Variants of a nanobody against an Armatimonadia XRE-family transcriptional regulator

The target was a transcriptional regulator with an XRE-family HTH domain, from Armatimonadia.

Target sequence: MPRGDTRLRTESGQLNQIAERLRARRRVLKLTQEQLCGRLADVTSSRWIAARKEIVHLEAGTRIVSDLELLALAQALDCPPNWLLTGEEATPKTSA

Starting nanobody sequence: EVQLLESGGGLVQPGGSLRLSCAASGFYFEYSNMSWVRQAPGKGPEWVSGIQVILEETYYADSVKGRFTISRDNSKNTLYLQMNSLRAEDTAVYYCARVLFPMKLSSIQYRGQGTLVTVSS

The two are predicted to dock like this:
Amino acid sequence: MPRGDTRLRTESGQLNQIAERLRARRRVLKLTQEQLCGRLADVTSSRWIAARKEIVHLEAGTRIVSDLELLALAQALDCPPNWLLTGEEATPKTSA
Amino acid sequence: EVQLLESGGGLVQPGGSLRLSCAASGFYFEYSNMSWVRQAPGKGPEWVSGIQVILEETYYADSVKGRFTISRDNSKNTLYLQMNSLRAEDTAVYYCARVLFPMKLSSIQYRGQGTLVTVSS
């Protein structure tokens, strides 16, 4: 094995485990990858101005996702971060 | 179904205080950026304040900075606006809004029906 590749990977070799749920949720919301980039800029107050190709790599599982990026993606896609991460949904809280 | 229910408005004298509440349901409140906007009689809507989840930051229009405080209680799915040192020009219907971009009007996804604040002698 080559020295220096110490990054944690899924069993299939992916660098993130959100790729398929990310793509699926974006398609449910009928967003293009460019429209998702726009939402990411909005929810992060322009602190993450993602190029479309970053979304391509995230959805292919070939790009690491940071914890801040996971939170931004979840917010832009109107889903809990845990759902993106594991597929389990948090129940929305309601006011009494 | 998304609901935003504002309350706490009323008639108050200049210099007085009010606390507005917004009860939220039907969405992931704790993962949503929120804002307060207001509309004075005969005027267009004006952004007042916003709160961002990711960076836990709050934002205020210059006209209210130092007098108003936005806050949220995720356990109650409730957004608040504490308004102190009220002035006649603060008279407006105040709306709670779920937003993408918490510092401008252009990203409102949902808005409540509003609560009237009247500041008058």

All structures and effects on binding described here were computed, and none was measured experimentally.

Predicted binding by the P102A mutant resembled that of the parent sequence, initially the starting nanobody. In the binder's CDR3, P102 had only grazed target D42 and S45, and alanine made no lasting contact, so there was probably little to lose. Binder Y59 gained a hydrogen bond to target S45, and binder K104 a salt bridge to target D42, without net benefit. The mutation was not retained.

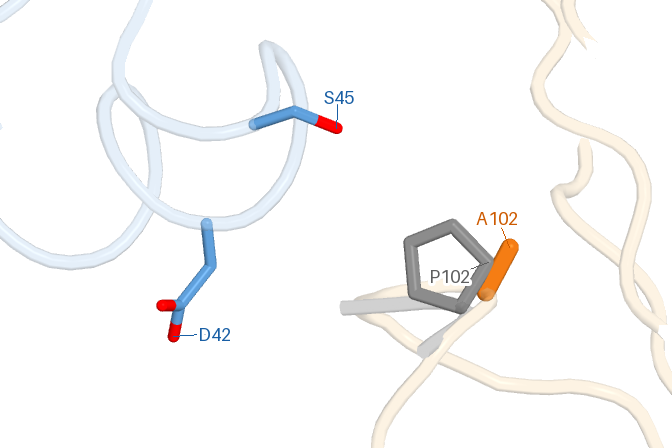
P102A beside target D42 and S45, with the old side chain in gray, the new one in orange and target residues in blue. The close-ups each come from a single predicted structure, whose polar contacts are dashed; the text counts only contacts that most of the models share.

Judged against the parent sequence, Q52H conferred greatly diminished binding in the prediction. Q52, in CDR2, had donated or accepted hydrogen bonds at the backbone of target V43 and at target S45. The mutant could not be placed reliably on the target, which suggested that a rigid imidazole ring was a poor substitute for the amide.

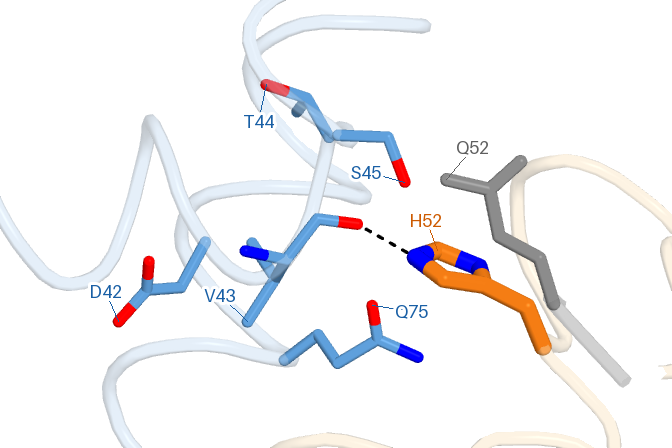
Q52H with target V43, T44, S45 and Q75.

Y28K yielded a binder expected to grip the target far less firmly than the parent sequence. The ring of Y28, in CDR1, had rested against target C79, P80 and P92, whereas the lysine mutant had no well-defined binding mode. Prolines pair well with aromatic rings, and a flexible, charged side chain was probably ill suited to this nonpolar patch.

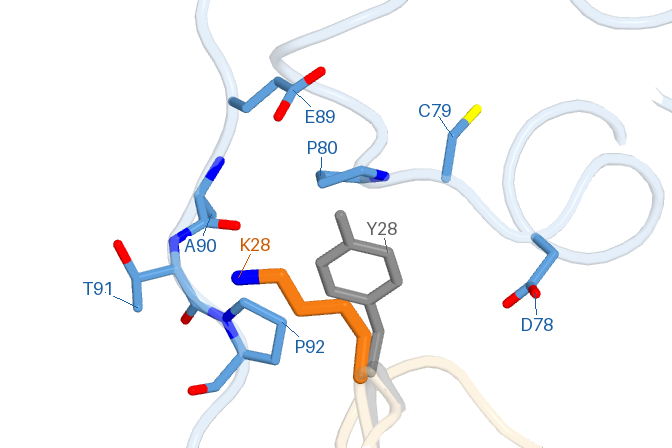
Y28K, superimposed on the parent pose, with target C79, P80, A90 and P92.

N33T was a predicted setback. N33, in CDR1, had formed a hydrogen bond to target Q75, and the mutant's placement was uncertain. Threonine is also polar, but its hydroxyl may have lacked the reach and geometry of the amide.

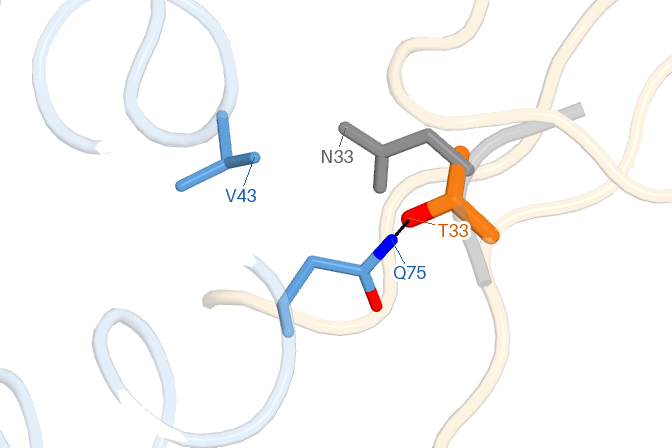
N33T with target V43 and Q75.

The computed effect of I54M on binding was unfavorable. I54, in CDR2, had lain against L71 and A72 on a target helix, and no dependable complex emerged with methionine. Hydrophobicity alone thus seemed insufficient, and the compact, branched shape of isoleucine may have mattered.

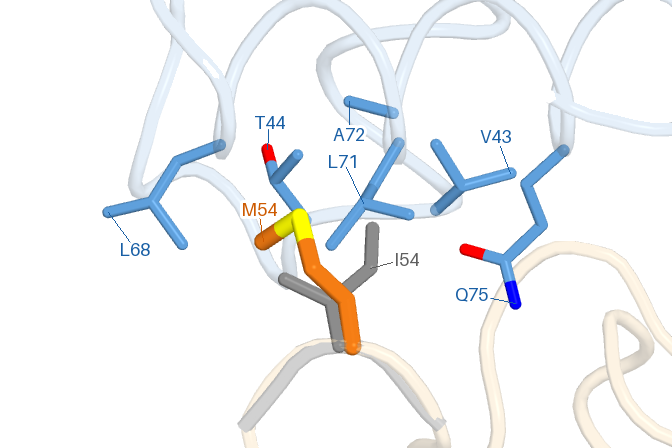
I54M with target V43, L68, L71 and A72.

Modelled binding by the Y28M+P102W mutant was similar to that of the parent sequence. Binder M28 still touched target P80 but not C79 or P92, while binder W102 formed a hydrogen bond to target S45. Elsewhere, binder Y31 reached target L71, and binder Q52 lost its bond to the target V43 backbone. Gains and losses may have cancelled, and neither mutation was kept.

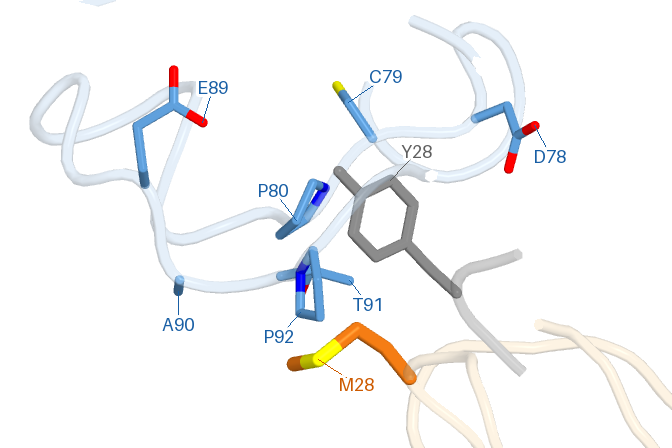
Y28M with target C79, P80, A90 and P92.

Relative to the parent sequence, E57K was predicted to diminish binding. E57, in CDR2, had formed a salt bridge with target R47, and the mutant adopted no convincing orientation. Reversing the charge presumably replaced that attraction with repulsion.

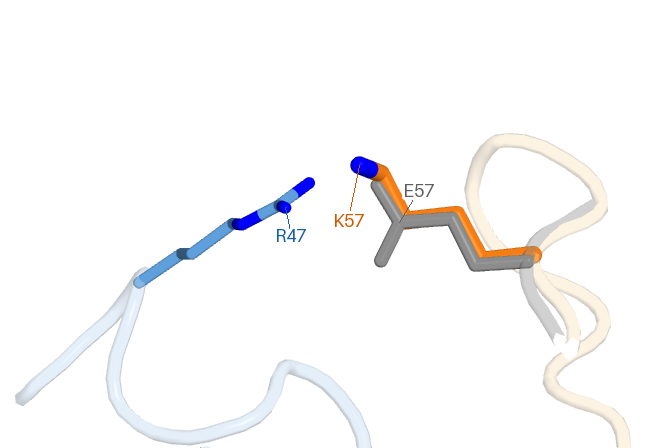
E57K with target R47.

L100F yielded a binder predicted to hold the target about as firmly as the parent sequence. Like leucine, phenylalanine at this CDR3 position contacted target R39 and V43, and it also reached target A76. Binder Y28 additionally met target A90, and binder Y59 hydrogen-bonded to target S45. The site apparently accommodated a larger hydrophobic group without rewarding it, and leucine was retained.

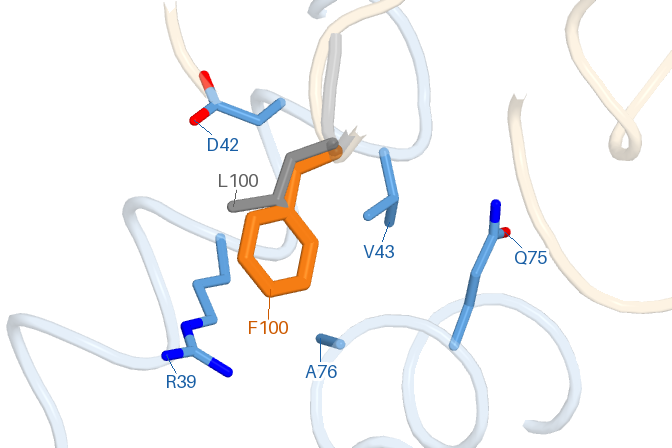
L100F with target R39, V43 and A76.

Y31L+N33E amounted to a large computed setback. In CDR1, Y31 had covered target P80 and P81, and N33 had bonded to target Q75. The double mutant had no reliable placement. Removing the ring and introducing a charge could both have contributed, but this mutant alone could not separate them.

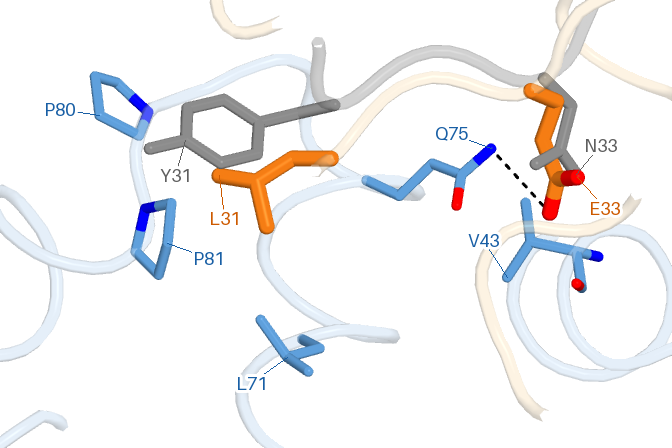
Y31L+N33E with target Q75, P80 and P81.

For Y31V, the predicted effect on binding was unfavorable. No trustworthy bound structure was obtained, but valine was probably too short to replace the tyrosine ring against target P80 and P81.

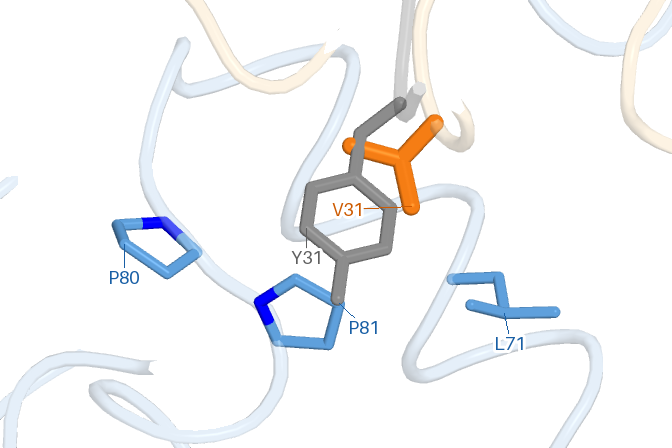
Y31V with target L71, P80 and P81.

Computed binding by the E30D mutant roughly matched that of the parent sequence. E30, in CDR1, had scarcely reached target K93, whereas aspartate lay against it and formed a salt bridge. An ion pair with a flexible loop lysine may gain little over interactions with water. The mutation was not carried forward.

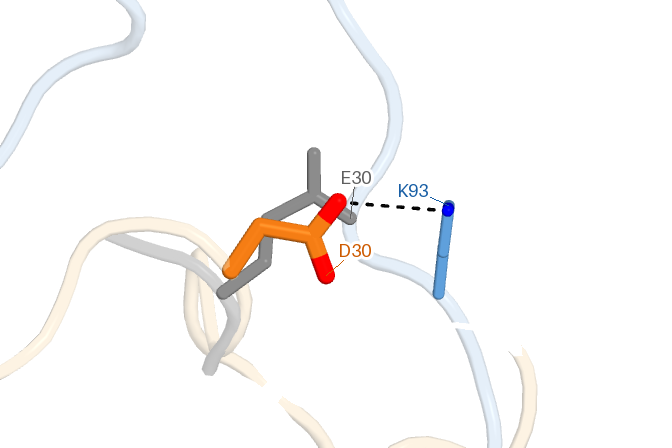
E30D with target K93.

Compared with the parent sequence, Y31L alone conferred weaker predicted binding. As with valine, the mutant's position on the target was unresolved, suggesting that target P80 and P81 needed a broad aromatic face more than an aliphatic group. The loss was smaller than for Y31L+N33E, implying that N33E had done additional harm in that pair.

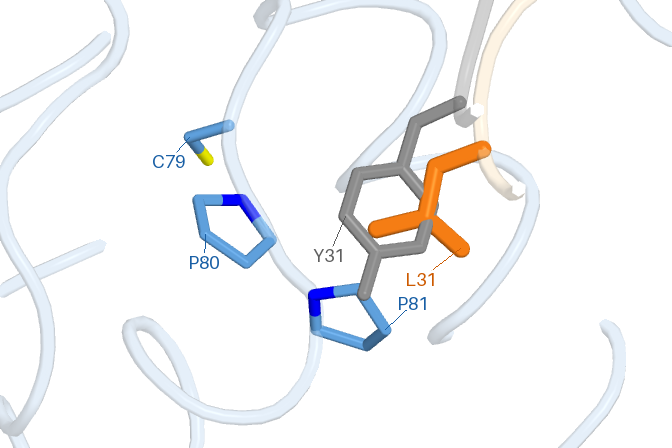
Y31L with target C79, P80 and P81.

Y28F+Q52N yielded a binder predicted to grip the target more firmly, and it became the parent sequence. Binder F28 kept the contacts with target C79, P80 and P92 and added A90 and T91, while binder N52 preserved the hydrogen bonds to the target V43 backbone and S45. Binder G26 and N33 gained backbone hydrogen bonds to target K93 and Q75, respectively, and binder S25 met target S95. A ring without a hydroxyl and a shorter amide may have allowed closer seating, although neither mutation was tested alone.

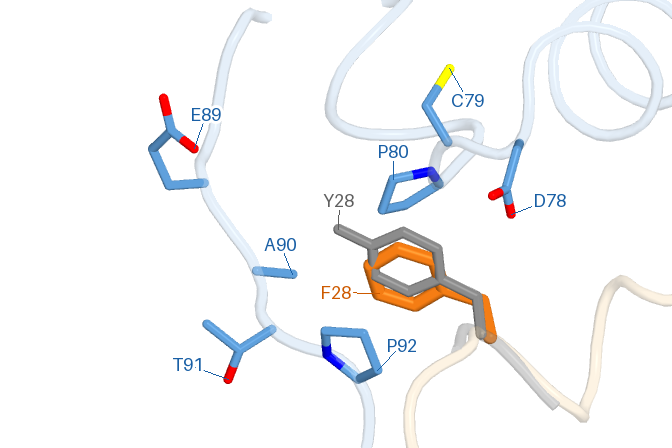
Y28F with target C79, P80, A90, T91 and P92.

Y59F was a modelled setback relative to the new parent sequence. Y59, in CDR2, had made only marginal contact with target S45, and phenylalanine made no stable contact. The backbone bonds of binder G26 and N33 disappeared, while binder A24 and N77 bonded to the backbone of target S95 and K93, respectively. The hydroxyl, which reached S45 in some other mutants, may have helped position the binder, though its faint contact here did not fully explain the loss.

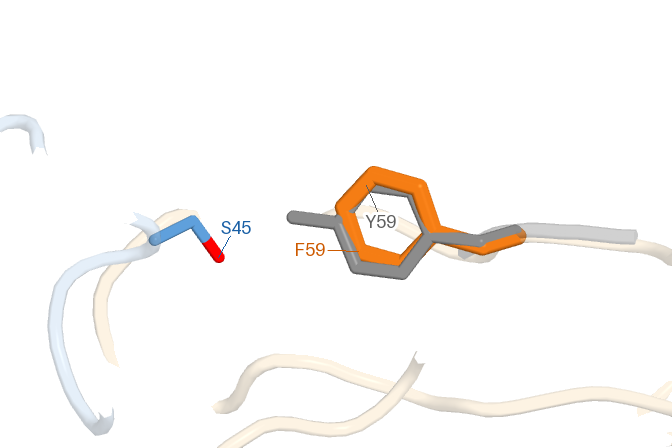
Y59F with target S45.

The predicted effect of F101N on binding was strongly favorable, and the mutation joined the parent sequence. F101, in CDR3, had pressed against target D42 and S45, whereas asparagine contacted only D42. Binder Y31 gained a backbone hydrogen bond to target Q75, and binder I54 reached target V43. A small polar residue probably suited this acidic, polar surface better than a phenyl ring did, and may have let the other loops settle against the target.

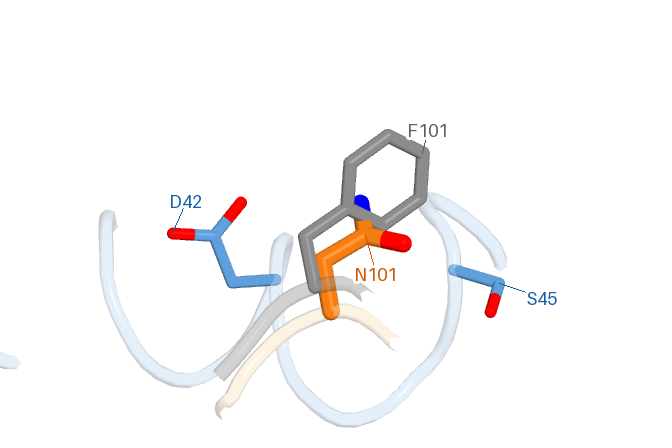
F101N with target D42 and S45.

Predicted binding by the I54L mutant trailed that of the parent sequence. Leucine kept the contacts with target L71 and A72 but not V43, and binder N33 lost its packing and backbone hydrogen bond with target Q75. Together with I54M, this suggested that the beta-branched shape of isoleucine fitted best between these helical residues.

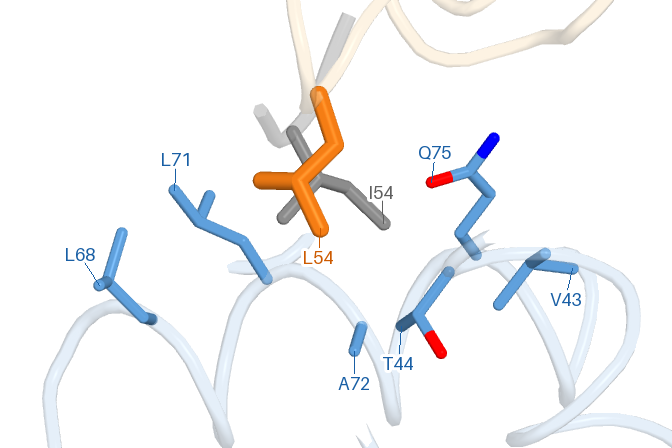
I54L with target V43, L71, A72 and Q75.

Judged against the parent sequence, N52H sharply diminished computed binding. Histidine maintained the hydrogen bonds to the target V43 backbone and S45 and even added contact with T44. However, binder N33 lost its packing and backbone bond with target Q75, and binder I54 lost contact with target V43. Consistent with Q52H, the ring seemed too bulky, satisfying its own partners at the expense of neighboring contacts.

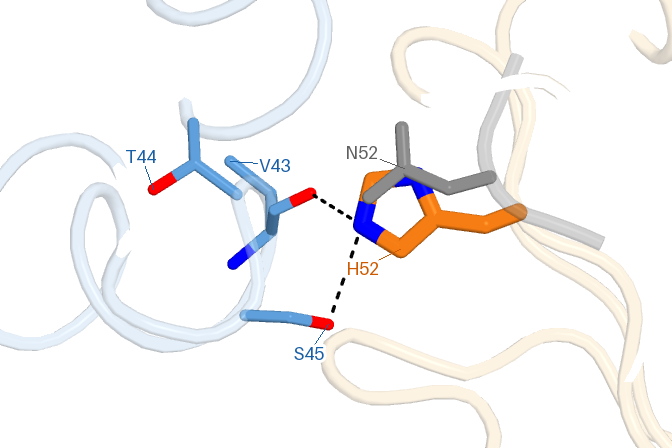
N52H with target V43, T44 and S45.

N52M+V53R yielded a binder expected to hold the target less firmly than the parent sequence. Binder M52 touched target T44 but lacked the amide's hydrogen bonds, while binder R53, like valine before it, only brushed target Q75. Binder L55 gained contact with target L68, but binder N33 and I54 suffered the same losses as in N52H. Removal of the amide was a plausible cause, although a contribution from V53R could not be excluded.

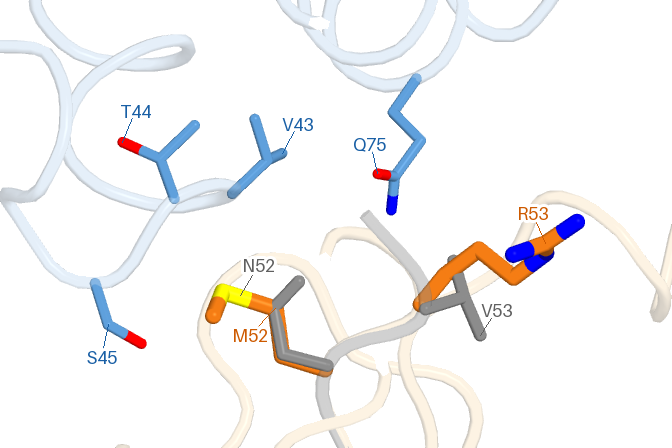
N52M+V53R with target V43, T44, S45 and Q75.

S32Y was a predicted improvement and was retained. S32, in CDR1, had hardly touched target Q75, whereas tyrosine lay against it and hydrogen-bonded to target D78. Binder Y31 also gained contact with target L71, while binder N33 gave up its side-chain bond to target Q75. The larger residue apparently filled unused space, with its ring providing packing and its hydroxyl a partner for the carboxylate.

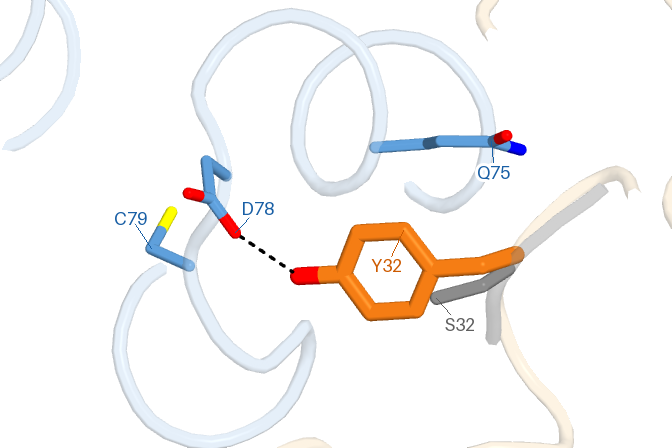
S32Y with target Q75, D78 and C79.

The highest-ranked design of the series was Y28F+S32Y+Q52N+F101N. It had a confidently modelled interface and was predicted to bind far better than the starting nanobody.

Final sequence: EVQLLESGGGLVQPGGSLRLSCAASGFFFEYYNMSWVRQAPGKGPEWVSGINVILEETYYADSVKGRFTISRDNSKNTLYLQMNSLRAEDTAVYYCARVLNPMKLSSIQYRGQGTLVTVSS

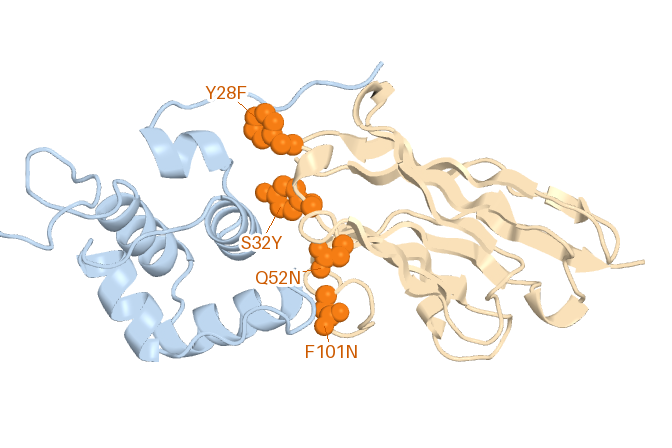
The whole final complex, with the target in pale blue, the binder in pale orange and side chains differing from the start as orange spheres.

Overall, the predictions favored aromatic residues in the binder's CDR1: F28 against target P80 and the A90 to P92 loop, Y31 against target L71 and P81, and Y32 against target Q75 and D78. They favored small amides at binder positions 33, 52 and 101, where hydrogen bonds were available from target D42, S45, Q75 and the V43 backbone. Isoleucine was preferred at binder position 54, against target V43, L71 and A72, while position 100 accepted leucine or phenylalanine against target R39 and V43. Complementary charges completed the modelled interface, with binder E57, R98 and K104 facing target R47, D78 and D42, respectively, although only E57 was tested by mutation.

The predictions disfavored lysine at binder positions 28 and 57, valine or leucine at 31, threonine or glutamate at 33, histidine at 52, methionine or leucine at 54, and phenylalanine at 59 or 101. Added contacts at positions 30 and 100 brought no predicted benefit, so matching the shape and polarity of each site appeared to matter more than simply making new contacts.